The target was DNA polymerase III subunit beta.

Target sequence: MARILERLIDAYQPERIYLFGSKARGDAGPDSDFDLLVVVSDTAPADRQRSRLAYEVLRGTGIAADVLVSTRGAFDSRLHLAASLPATVMREGRLLHAA

Starting minibinder sequence: MSEELKERIREVLRRIVKVLGLEAMYEALQAVRQEKGPPEKLPLERVINELVEFIDDGEVEEVLIAILNRAGSREKFDKLIRLNAEIARIVFGR

Modelled complex:
Amino acid sequence: MARILERLIDAYQPERIYLFGSKARGDAGPDSDFDLLVVVSDTAPADRQRSRLAYEVLRGTGIAADVLVSTRGAFDSRLHLAASLPATVMREGRLLHAA
Amino acid sequence: MSEELKERIREVLRRIVKVLGLEAMYEALQAVRQEKGPPEKLPLERVINELVEFIDDGEVEEVLIAILNRAGSREKFDKLIRLNAEIARIVFGR
């Protein structure tokens, strides 16, 4: 996990990184992927708003991670929707990094 | 992206529709299109094909997030995480 976070922080300069899904709930098996949400500034360059960058920087680590990227505005605008990704992340997720 | 990979993505999207329902998929497509107002109702295969074109154009994260935003329950959310991961593997070659 620390290696994944270091690479994502370096690449994205994110405002936050959340863990969600079964690993965050504590019900994951040992072979489960890490589900990560990277939250970036609304003013981040376009390539730092895309998931492809995550898969490029994590290549060769041997760790299975599924990474989604959202801007802060997109994240905040959906918090009121109880079944949305941001609301689920706030309810069940774990904050791994804050700038 | 090859037509073979696109067809694999279509199959996963059809399974996502089975979890979400067609009405929620209209809303997901509207969100990806960045449109307001009532969602346009389209034949299922039109919705699927348009989402594949957004994915092929490099907007996979927008499609996947829009789907998760419509889950409606924890049970559906968990199913959709796994289905979304199948799409990401096809797109990113994992």
């Amino acid at each position: 996990m620390a290696r994944i976070l270091e690479r994502l922080i370096d690449a994205y300069q994110p405002e936050r990184i959340y863990l969600f899904g079964s690993k965050a709930r504590g019900d994951a098996g040992p072979d489960s992927d890490f589900d990560l949400l990277v939250v970036v500034s609304d003013t981040a360059p376009a390539d730092r708003q895309r998931s492809r960058l995550a898969y490029e920087v994590l290549r060769g680590t041997g760790i299975a991670a599924d990474v989604l990227v959202s801007t802060r505005g997109a994240f905040d605008s959906r918090l009121h929707l109880a079944a949305s990704l941001p609301a689920t992340v706030m309810r069940e997720g774990r904050l791994l990094h804050a700038a | 992206m090859s037509e073979e990979l696109k067809e694999r993505i279509r199959e996963v999207l059809r399974r996502i529709v089975k979890v979400l329902g067609l009405e929620a998929m209209y809303e997901a497509l509207q969100a990806v299109r960045q449109e307001k107002g009532p969602p346009e109702k389209l034949p299922l295969e039109r919705v699927i094909n348009e989402l594949v074109e957004f994915i092929d154009d490099g907007e996979v994260e927008e499609v996947l997030i829009a789907i998760l935003n419509r889950a409606g329950s924890r049970e559906k959310f968990d199913k959709l995480i796994r289905l979304n991961a199948e799409i990401a593997r096809i797109v990113f070659g994992r």

All structures and binding effects described here were predicted by computation, and none was measured experimentally.

The predicted binding call for the first candidate, Glu61Trp, was a large loss against the starting design, the initial reference. Glu61, on binder helix 4, had rested against target Arg50 and formed a salt bridge with it. With tryptophan, the binder could not be placed reliably, perhaps because this polar site had no room for a bulky ring.

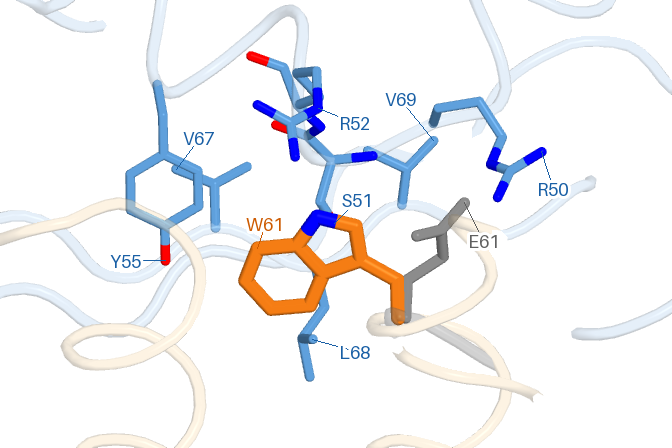
Glu61Trp overlaid on the earlier design's pose, with the old side chain gray, the new one orange and target residues, including Arg50, Ser51 and Val69, blue. In every panel, a dashed line is a polar contact in that particular model; the text follows the consensus of the predictions, so the two can differ.

Under the Ala85Gly substitution, interaction with the target was predicted to be favoured, and this candidate became the reference. Either residue at this helix 5 position only grazed target Asp66. Elsewhere, binder Arg94 traded a hydrogen bond to the backbone of target Ala65 for a salt bridge with target Asp33. The local contacts did not explain the gain.

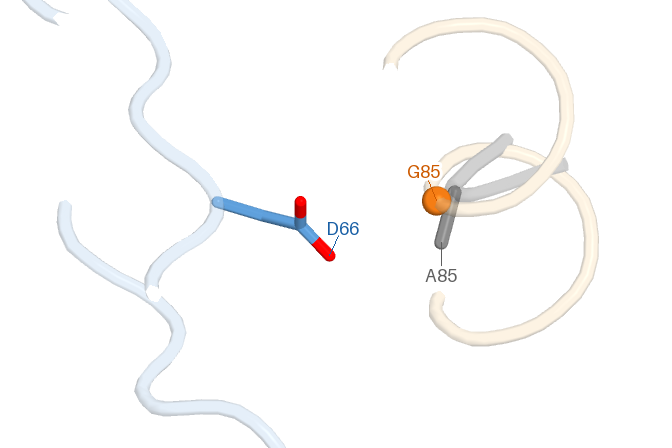
Ala85Gly beside target Asp66.

In the Leu68Tyr candidate, modelled recognition of the target was poorer than in the reference. The binder's leucine, on helix 4, had leaned on target Leu85, and tyrosine also reached target Phe20 and Leu68. However, binder Ile65 lost its packing against target Leu68 and Leu85, suggesting that the larger ring made its contacts at a neighbour's expense.

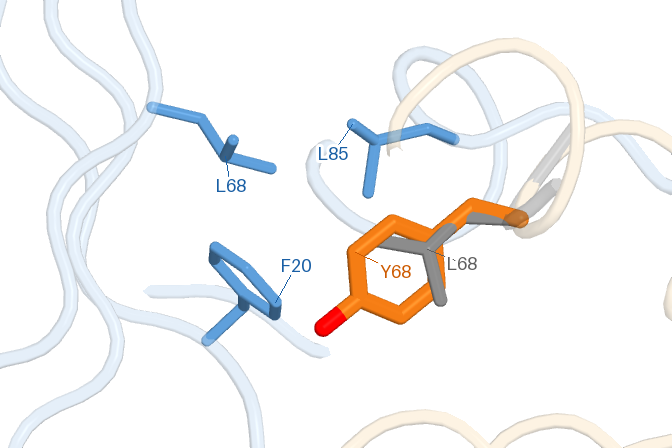
Binder Leu68Tyr with target Phe20, Leu68 and Leu85.

Glu61Asp, compared with the reference, produced tighter predicted binding and was kept. The shorter side chain gave up the salt bridge to target Arg50 but still lay against Arg50 and Ser51. It gained hydrogen bonds to the target's Ser51 side chain and the backbone of Ser51 and Val69. These directional bonds probably outweighed both the missing bridge and some packing lost by binder Ile65 and Phe92.

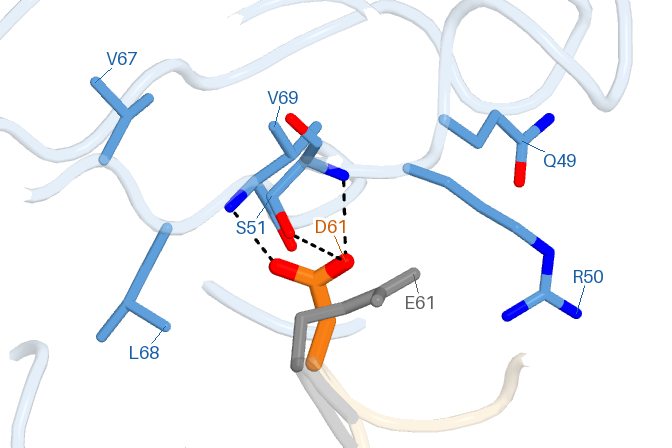
Glu61Asp with target Arg50, Ser51 and Val69.

Arg82Ser was computed to be roughly affinity-neutral, and the reference stood. Neither residue at this helix 5 position made a lasting contact with the target. Binder Arg70 no longer sat near the like-charged target Arg78, but that brought no evident benefit.

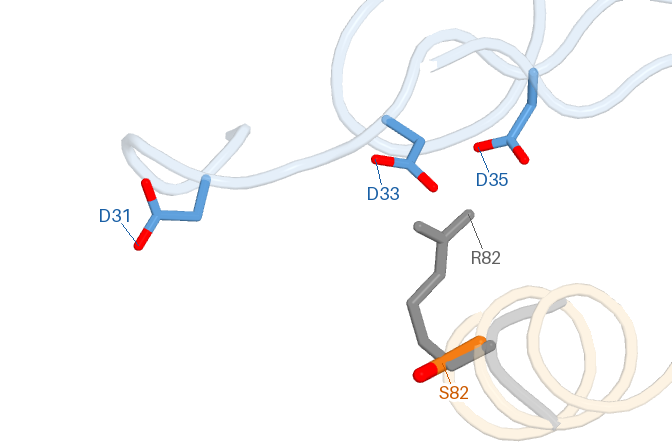
Arg82Ser with target Asp31, Asp33 and Asp35.

Taken on its own, Arg82Lys appeared binding-neutral in the model and was not adopted. Lysine preserved the positive charge and, like arginine, found no steady partner on the target. Together with the serine result, this suggested that charge mattered little here.

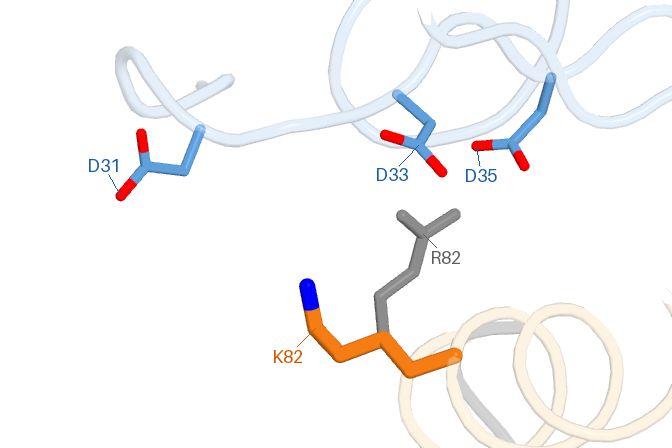
Arg82Lys with target Asp31, Asp33 and Asp35.

For Val60Glu combined with Arg82His, the predicted call was a loss. On helix 4, valine had skimmed target Ser51 and glutamate skimmed target Arg50, while His82 stayed unengaged. Binder Asp61 gained a salt bridge to target Arg50 but lost its bond to the target's Val69 backbone. Binder Leu64 and Arg94 also let go of target Leu68 and Asp33, respectively. The earlier tolerance at position 82 pointed toward Val60Glu, though neither substitution was tested alone.

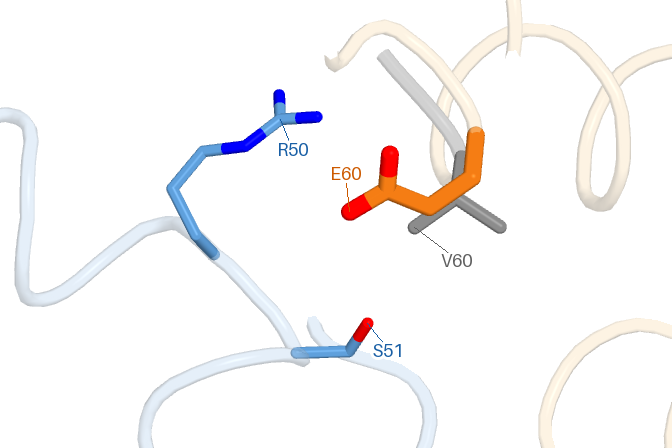
Val60Glu beside target Arg50 and Ser51.

With Arg94Pro, interaction was expected to be disfavoured. The arginine in the binder's terminal loop had formed salt bridges with target Asp33 and Asp66 and lain against Tyr55, whereas proline only brushed target Arg59. Losing a long, positive side chain beside an acidic patch plausibly explained the decline, even though binder Ile65 regained contact with target Leu68.

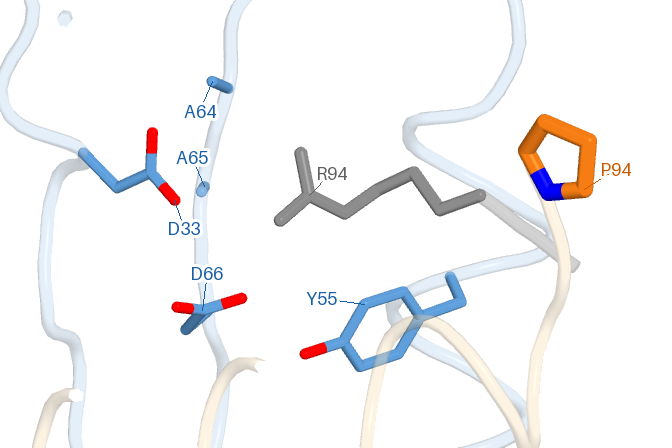
Arg94Pro with target Asp33, Tyr55 and Asp66.

In the candidate carrying Ile65Val and Phe92Val, predicted recognition was far poorer than in the reference. Ile65 on helix 4 had touched target Leu85, and Phe92 on helix 5 had nestled against target Arg52 and Tyr55. No dependable binding arrangement emerged with the valines. Shrinking both hydrophobic side chains probably removed too much packing, but their shares could not be separated.

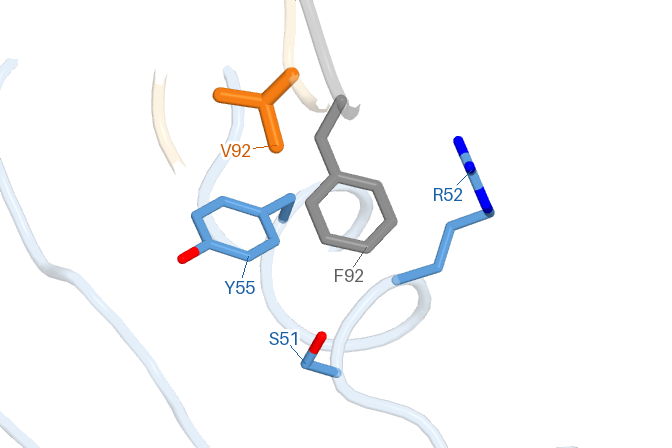
Phe92Val with target Ser51, Arg52 and Tyr55.

Asp61Gly produced much looser modelled binding than the reference. Glycine made only glancing contact with target Ser51 and Leu68, and the aspartate's hydrogen bonds to target Ser51 and Val69 vanished. Renewed packing by binder Ile65 did not compensate. Read alongside tryptophan and glutamate, this suggested a site suited to a short hydrogen-bond acceptor.

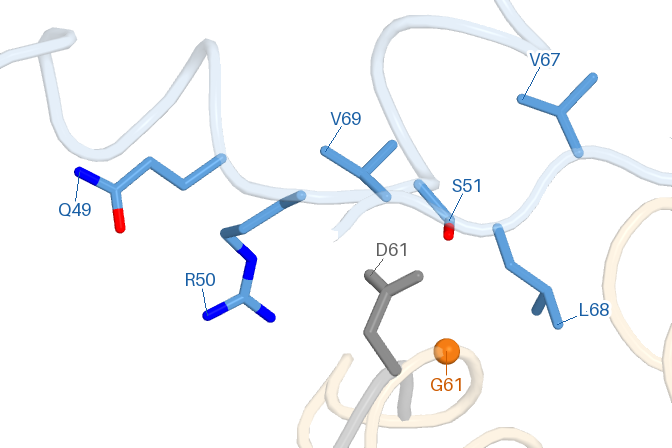
Asp61Gly with target Arg50, Ser51, Leu68 and Val69.

Leu64Val was predicted to be affinity-reducing. Both residues packed from helix 4 against target Leu68, although valine is shorter and less comfortable in a helix. Binder Arg94 also exchanged its salt bridge with target Asp33 for a bond to the target's Ala65 backbone. The contacts did not settle which difference mattered.

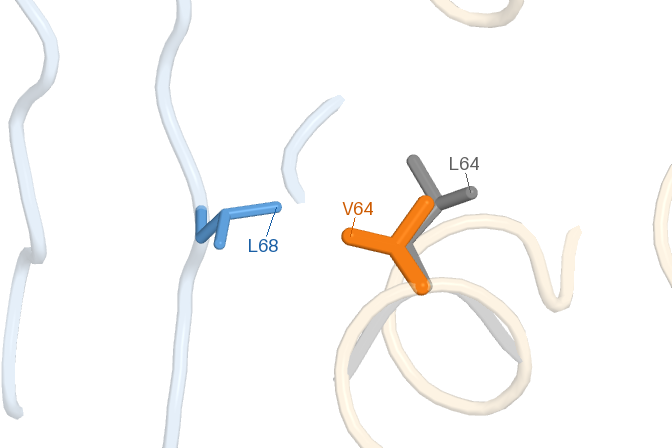
Leu64Val beside target Leu68.

By itself, Asn69Asp appeared to favour binding in the model and was carried forward. This helix 4 residue retained its packing against target Ser84 and its hydrogen bond to the target's Leu85 backbone, while adding a salt bridge to target Arg78. Gaining charge with almost no change in shape likely explained the benefit, despite a lost bridge between binder Arg89 and target Asp33.

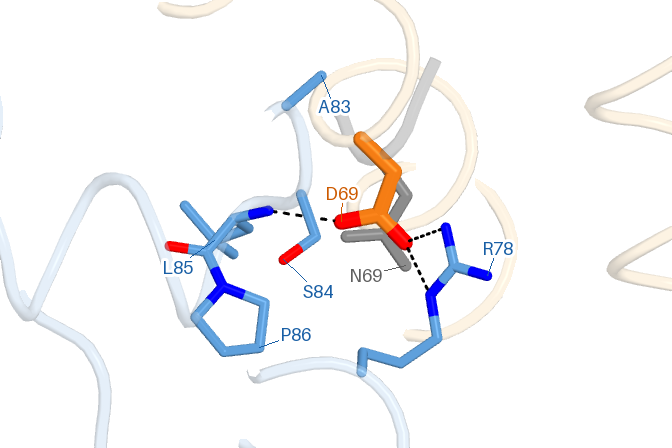
Asn69Asp with target Arg78, Ser84 and Leu85.

The computed call for Val60Ile with Ala88Leu was a gain, and both entered the reference. Position 60 still only grazed target Ser51. On helix 5, leucine kept alanine's contact with target Tyr55 and extended to Asp66, while binder Arg89 gained salt bridges to target Asp33 and Asp66. Fuller packing at position 88 was a plausible cause, but no candidate isolated it.

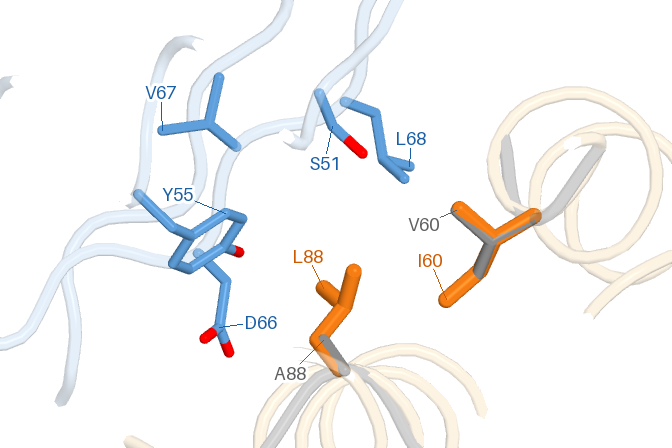
Ala88Leu and Val60Ile with target Ser51, Tyr55 and Asp66.

Under Arg74Tyr and Phe92Tyr together, interaction was predicted to be strongly disfavoured. On helix 5, Tyr74 touched target Glu92 but lacked arginine's salt bridge to it and its packing against target Arg25. Binder Tyr92 kept phenylalanine's contacts with target Arg52 and Tyr55 and added hydrogen bonds to the target's Ser51 and Arg52 backbone. Burying a hydroxyl can cost more than its bonds repay, but the loss could not be assigned to either substitution.

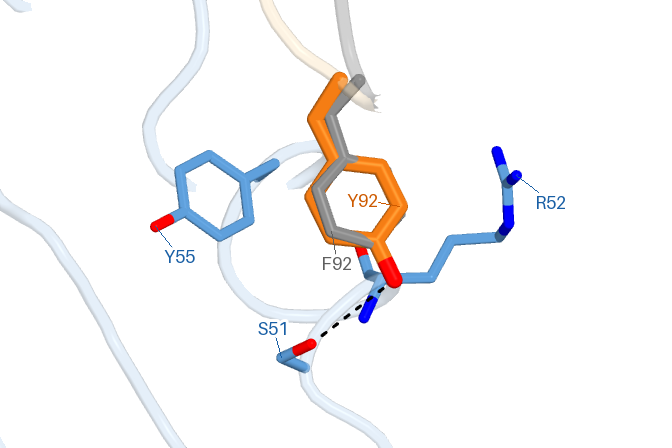
Phe92Tyr with target Ser51, Arg52 and Tyr55.

In the Asp78Glu candidate, predicted recognition about equalled that of the reference, so aspartate stayed. Either acid reached from helix 5 to form a salt bridge with target Arg25, whose flexible side chain presumably accommodated the extra length.

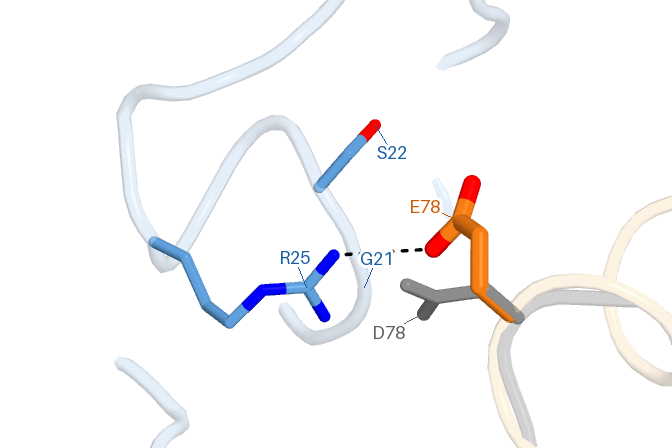
Asp78Glu with target Gly21, Ser22 and Arg25.

Arg74Lys produced roughly equivalent predicted binding and was not kept. Lysine still lay against the like-charged target Arg25 but lost the salt bridge to target Glu92. That bridge therefore seemed dispensable, and its loss alone was unlikely to explain the result with the paired tyrosines.

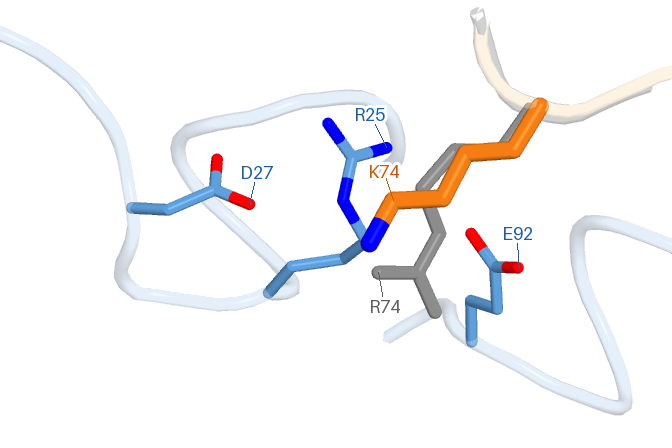
Arg74Lys with target Arg25, Asp27 and Glu92.

The best design overall carried Val60Ile, Glu61Asp, Asn69Asp, Ala85Gly and Ala88Leu. It ranked far above the start in predicted binding, and its interface was modelled with confidence.

Final sequence: MSEELKERIREVLRRIVKVLGLEAMYEALQAVRQEKGPPEKLPLERVINELVEFIDDGEIDEVLIAILDRAGSREKFDKLIRLNGEILRIVFGR

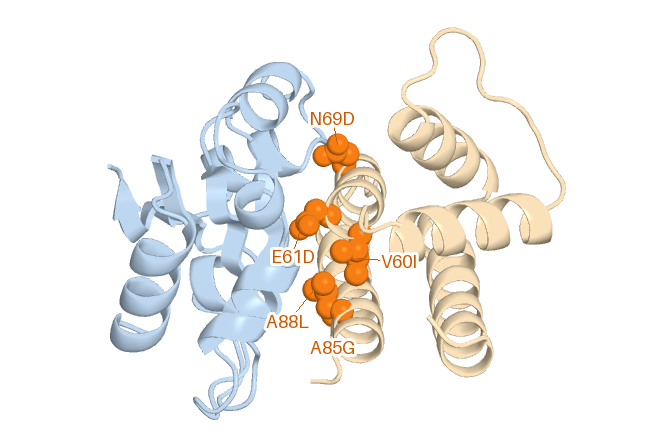
The whole final complex, with the target pale blue, the binder pale orange and side chains that differ from the start as orange spheres.

On binder helix 4, the predictions favoured short acids flanking an aliphatic core. Asp61 hydrogen-bonded to target Ser51 and Val69, and Asp69 paired with target Arg78. Between them, binder Leu64, Ile65 and Leu68 covered target Leu68 and Leu85.

Along helix 5 and the tail, they favoured hydrophobic Leu88 and Phe92 against target Tyr55, arginines at 89 and 94 facing the target's Asp33 and Asp66 patch, and glycine over alanine at 85. Either acid served at binder position 78, either arginine or lysine at 74, and position 82 tolerated serine or lysine. Binder Phe77 and Ile81 covered target Phe20 but were never varied.

The changes to avoid, by prediction, were tryptophan or glycine at binder position 61, valine at 64, tyrosine at 68 and proline at 94. The same held for the pairs Val60Glu with Arg82His, Ile65Val with Phe92Val, and Arg74Tyr with Phe92Tyr.